Editing a nanobody against a DnaJ domain-containing protein

The starting design was a 113-residue nanobody that had no well-defined predicted position on its target, a DnaJ domain-containing protein. All structures and effects on binding here are computed predictions, not measurements.

Target: MADKNYYEILGIKRNATDDEIKEAYRKLARKYHPDWNRDDPNTAEAKMKEINGAYDTLKNKDKRKEYDKTLPKEREPDEHSSEVEKQYKIWFGNL

Starting nanobody: QVQLVESGGGLVQPGRSLRLSCAASGYDISDNLIAWYRQAPGKQRELVASIFWDGDAYYADSVKGRFTISRDNGKNTVYLQMNSLKPEDTAVYYCNVRFYTYWGQGTQVTVSS

Predicted complex (target, then binder):
């Protein structure tokens, strides 16, 4: 089963700073805030769980270091880099 | 293993204050998004306040200016200071970690003459 890596889930680059990781999480937490997703709460809940899992690992320097070792060699082709940017746009809109 | 225990509820007169506490065990709240929800009889549970680890906070319009969420990471505890209580604040109040993941058992707040 294709799992998005945690950077893709948060819509950030693999070299993101701790501050960028935190800000991405804050934006997603606001986007899927229960008050703004009353019409489709199941989707919001699923997204929030996914985002929480990614953040739990990436916010911790030791867990992030171990997680990064598990990532494939990421010389992504240009179309894969474009795919990451397209996916970010889908998740977050035009930020 | 994760437990959230709310306390501090009770019966109070309109205009009075209460301070709710949510003590967490089996989970470190210091880097997490924490929220208080409430549920009145026959109504859906609604978000009251939330706080990020950096102190950035959200409040429902109905409680802005009256309620304050805060945390004490040393005690692994989150607080809800409720001032100027109104009868419409009557509900069971629940502590929640990360919006949808971990819930407490609730504490009853009743605001009545």

Numbering runs sequentially along each chain, without an antibody scheme. Each mutant was made from the baseline, the best design up to that point, and compared with it.

R98D, in CDR3, was predicted to have the advantage over the start. The nanobody now settled onto the target, with D98 hydrogen-bonding to target Y25, packing against Y25 and N52, and making a backbone hydrogen bond with N52. A compact polar group probably suited this spot better than a long, positive arginine. This became the baseline.

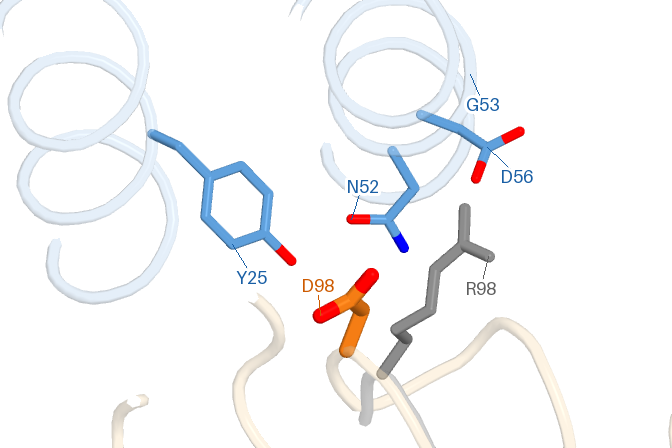
R98D beside target Y25, N52, G53 and D56, with the old side chain gray, the new one orange and target residues blue. Only one of the repeated predictions is pictured each time, with dashes for its possible hydrogen bonds; the discussion ignores those that don't recur across predictions.

W53Y+Y58I, both in CDR2, was expected to weaken binding greatly. Binder W53 had lain against target K22, Y25 and R26, while binder Y58 had packed on target H33 and W36 and hydrogen-bonded to D35. The mutant had no reliable pose. Both edits removed aromatic surface, and their effects could not be separated here.

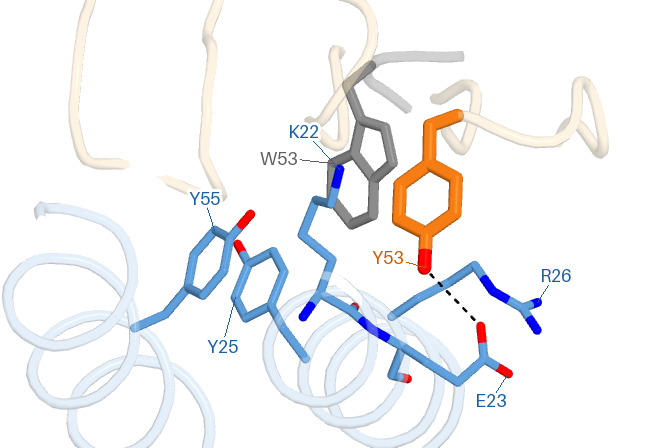
W53Y near target K22, Y25 and R26.

Y27L+D98T was far inferior to the baseline in predicted binding, and could not be placed with confidence. Binder Y27, in CDR1, had hydrogen-bonded to target D56 and K59, which a leucine side chain cannot do. Threonine also replaced the aspartate that had engaged target Y25, so either loss could have mattered.

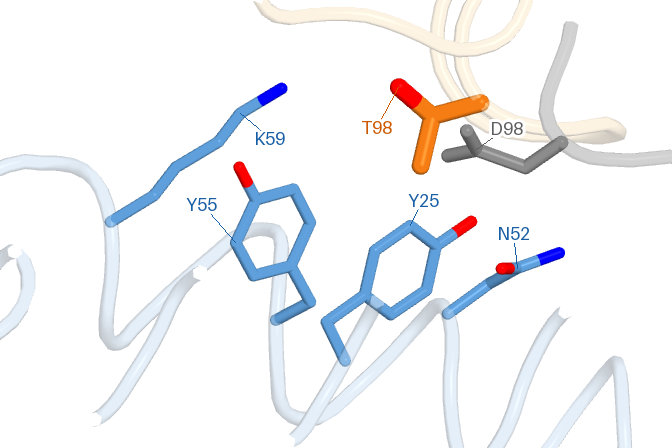
D98T near target Y25 and N52.

Under Y27W+D54N, predicted affinity fell steeply and the pose became uncertain. Tryptophan kept a ring at binder position 27 but lacked the hydroxyl for target D56 and K59. Asparagine kept the shape of binder D54, in CDR2, but not the charge behind its salt bridge to target R26.

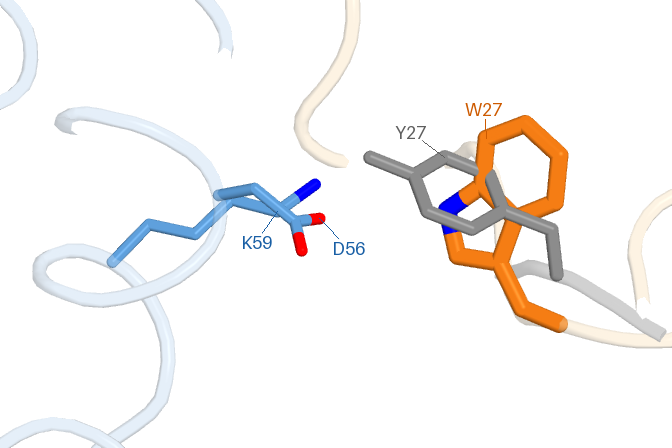
Y27W near target D56 and K59, with the mutant laid onto the earlier design's pose.

D56E, in CDR2, had essentially no effect on predicted binding. Glutamate made the same salt bridges to target R26 and R30 as aspartate, suggesting that charge mattered more than length here. Binder framework residue L47 shifted from target H33 to P34, and binder F99 lost contact with H33. The baseline stayed as it was.

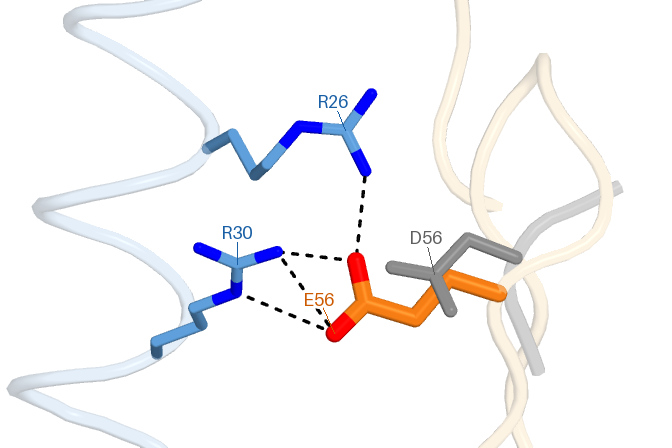
D56E beside target R26 and R30.

F52I+Y58I was predicted to be much the weaker binder, with no settled pose. Binder F52, in CDR2, had rested on target R26 and A29, and binder Y58 on target H33 and W36. Branched isoleucines probably replaced those flat rings poorly, though neither edit could be blamed individually.

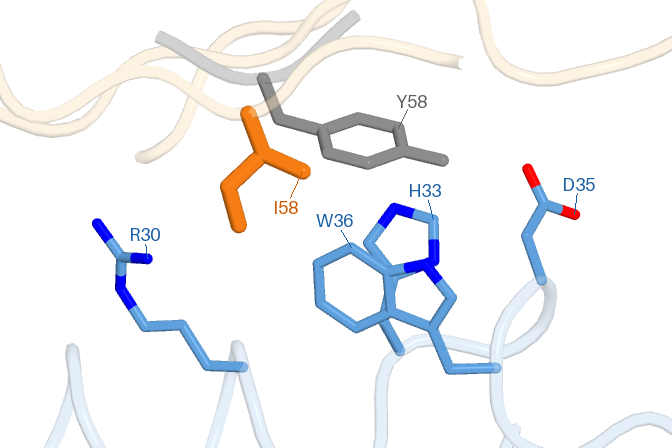
Y58I near target H33, D35 and W36.

W53Y alone left the baseline with a large predicted advantage. The packing on target K22, Y25 and R26 gave way to an uncertain pose, so this edit was enough to account for the earlier W53Y+Y58I result. Lysine and arginine have long hydrocarbon stems, and tryptophan's double ring plausibly covered both, along with the target tyrosine, as a single ring could not.

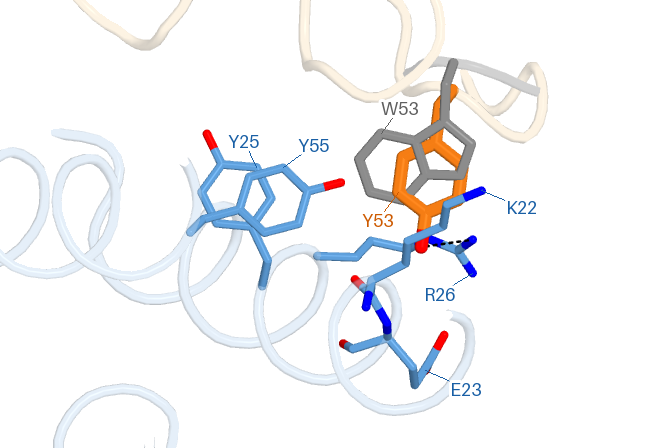
W53Y among target K22, E23, Y25, R26 and Y55.

Y100K, in CDR3, was expected to weaken binding severely, and no dependable pose remained. The tyrosine had packed against target E45, M48 and K49. Lysine might have paired with E45, but it offered no broad face to the methionine and brought a positive charge near K49.

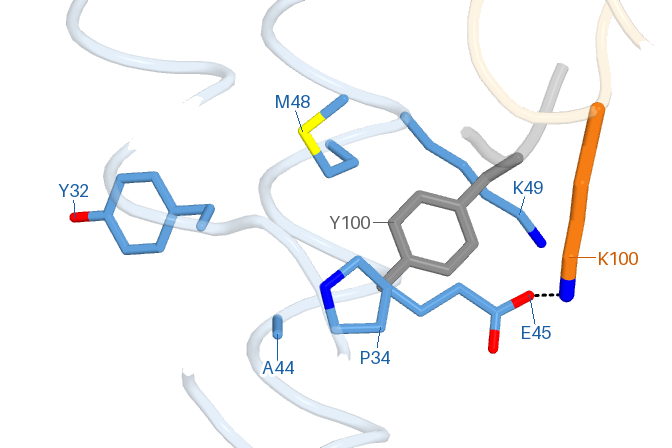
Y100K near target E45, M48 and K49.

N32D+W53Y proved far inferior in the prediction, again without a clear pose. Binder N32, in CDR1, had hydrogen-bonded to target K59, and an aspartate could in principle have made a salt bridge there. It did not rescue the loss of binder W53, and its own effect remained unknown.

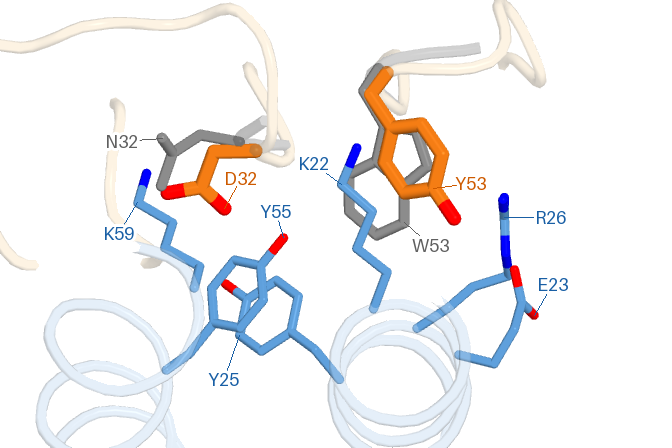
N32D and W53Y near target K22, Y25, R26 and K59, with the mutant laid onto the earlier design's pose.

Under D98T alone, predicted affinity dropped, though less steeply than with Y27L+D98T. The pose that had held binder D98 against target Y25 and N52 was no longer assured. Threonine is polar too, but it branches close to the backbone and may have lacked the reach to hydrogen-bond across this gap.

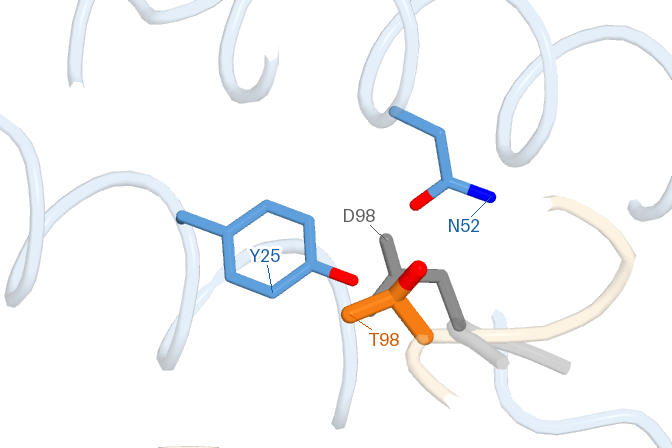
D98T beside target Y25 and N52.

D31S+Y58W improved predicted binding. In CDR1, serine gave up the aspartate's packing and salt bridge with target K22 but kept the backbone hydrogen bond to target Y55. Tryptophan at binder position 58 packed on target H33 and D35, losing the tyrosine's hydrogen bond to D35 and its contact with W36. Binder L47 picked up target P34, while binder Y100 lost target K49. The larger ring may have helped, but the contacts did not readily explain the gain, and neither edit was isolated. Both were carried into the new baseline.

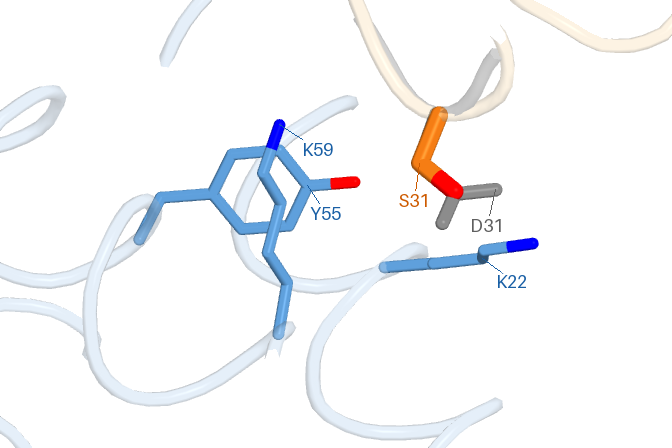
D31S near target K22, Y55 and K59.

D54Q was predicted to bind far more weakly than this baseline, and its placement was unresolved. The edit removed the carboxylate that had formed a salt bridge with target R26. With the earlier asparagine mutant, this suggested that a neutral amide could not stand in for the charge, although glutamine's extra length may also have hurt.

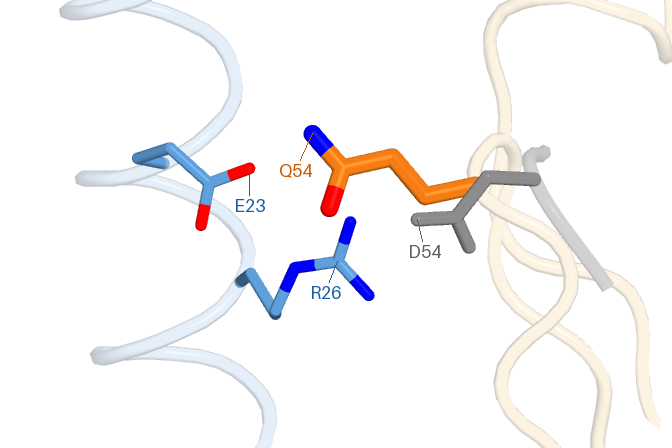
D54Q near target E23 and R26, with the mutant laid onto the earlier design's pose.

For W53L+F99M, the prediction strongly favored the baseline, and the mutant found no convincing pose. Binder F99, in CDR3, had packed on target A29, H33, P34 and M48 and made a backbone hydrogen bond with N52. Binder W53 had covered target K22, Y25 and R26. Both replacements were hydrophobic, so greasiness without the rings was apparently insufficient at one or both sites.

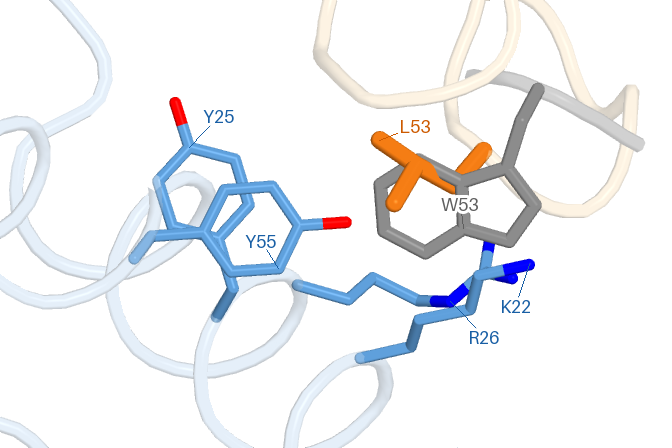
W53L near target K22, Y25, R26 and Y55, with the mutant laid onto the earlier design's pose.

Y100H was expected to weaken binding sharply, and it too left the pose in doubt. Binder Y100 had been lying on target E45 and M48. Histidine kept a ring, but a smaller, more polar one, probably a poor partner for the methionine.

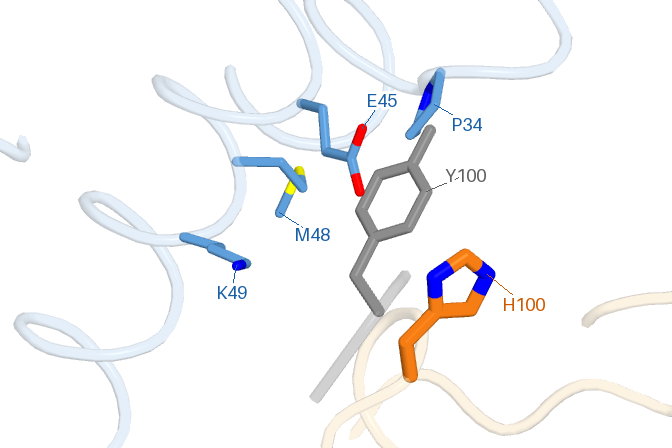
Y100H near target P34, E45, M48 and K49.

F99L+Y100S was markedly inferior in predicted binding. This mutant kept a pose, which showed the interface thinning. Leucine still reached target H33 and M48 but lost A29, P34 and the backbone hydrogen bond with N52. Serine left target E45 and M48 and only grazed N52. Binder T101 also lost a hydrogen bond to target N52, and a new contact between binder F52 and target R30 evidently did not compensate.

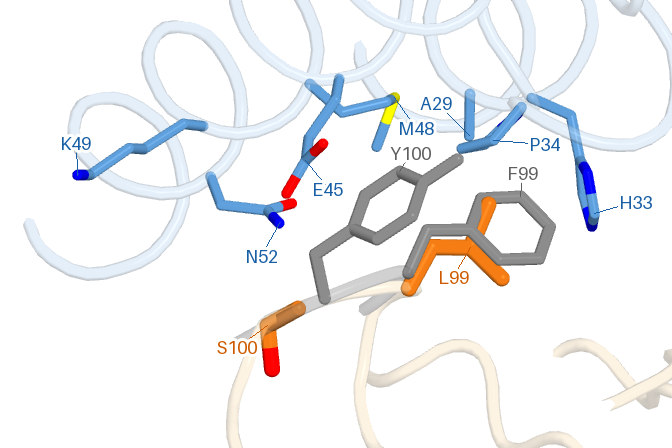
F99L and Y100S near target A29, H33, P34, E45, M48 and N52.

Under D56E+D98Q, predicted affinity rose. Binder E56 preserved the salt bridges to target R26 and R30. Binder Q98 gave up the hydrogen bond to target Y25 but packed on Y25 and N52, kept the backbone bond with N52, and added hydrogen bonds to N52 and the target's D56. A longer amide can donate to that aspartate, whereas another acid would tend to repel it. Target K59 exchanged binder Y27 for S31 as a hydrogen-bond partner, binder Y100 regained target K49, and binder F99 lost target A29. Since D56E had been neutral earlier, glutamine was the likelier source of the gain, but it was never tested alone. Both edits were kept.

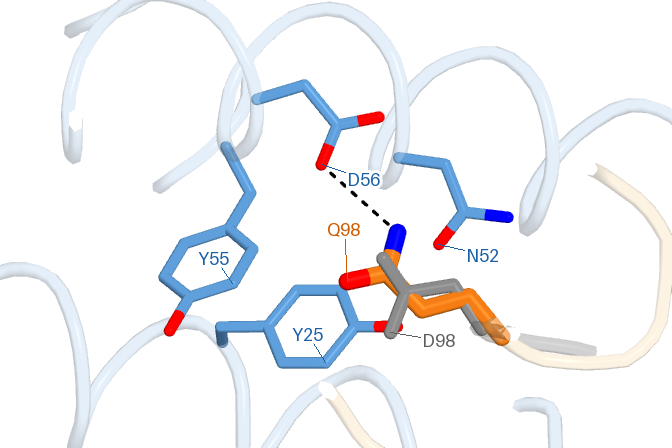
D98Q beside target Y25, N52, Y55 and D56.

That mutant was the best design of the run, differing from the start by D31S+D56E+Y58W+R98Q. It was predicted to bind far better than the start, with moderate confidence in the modelled interface.

Final nanobody: QVQLVESGGGLVQPGRSLRLSCAASGYDISSNLIAWYRQAPGKQRELVASIFWDGEAWYADSVKGRFTISRDNGKNTVYLQMNSLKPEDTAVYYCNVQFYTYWGQGTQVTVSS

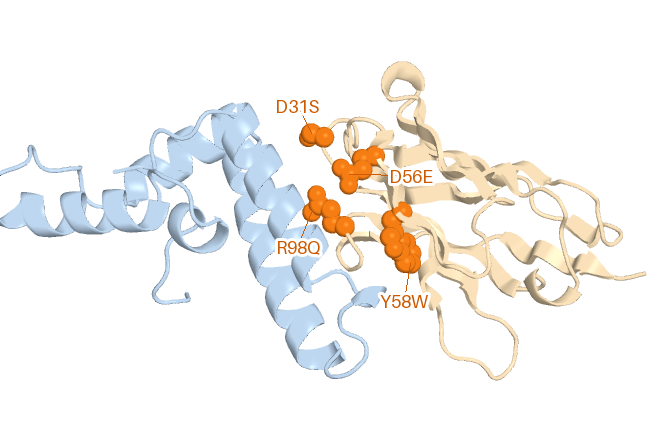
The whole final complex, with the target pale blue, the binder pale orange and the side chains that differ from the start as orange spheres.

On this largely helical face of the target, the predictions favor broad aromatic side chains backed by well-placed acids. The clearest preferences are for binder W53 across target K22, Y25 and R26, and binder Y100 on target E45, M48 and K49. Rings at binder positions 52, 58 and 99 also carry the interface, covering target R26, A29, H33, P34, D35 and M48 between them, though these were only changed in pairs.

The target's R26 and R30 call for negative charge, supplied by aspartate at binder position 54 and either acid at 56. Binder position 98 favors a polar side chain able to hydrogen-bond around target Y25, N52 and D56, with glutamine in the best design and arginine and threonine disfavored. Small polar residues at binder positions 31 and 32 serve target K59, while the salt bridge to target K22 appears dispensable. The predictions argue most strongly against shrinking the interface rings, putting lysine at binder position 100, or replacing the acid at 54 with an amide.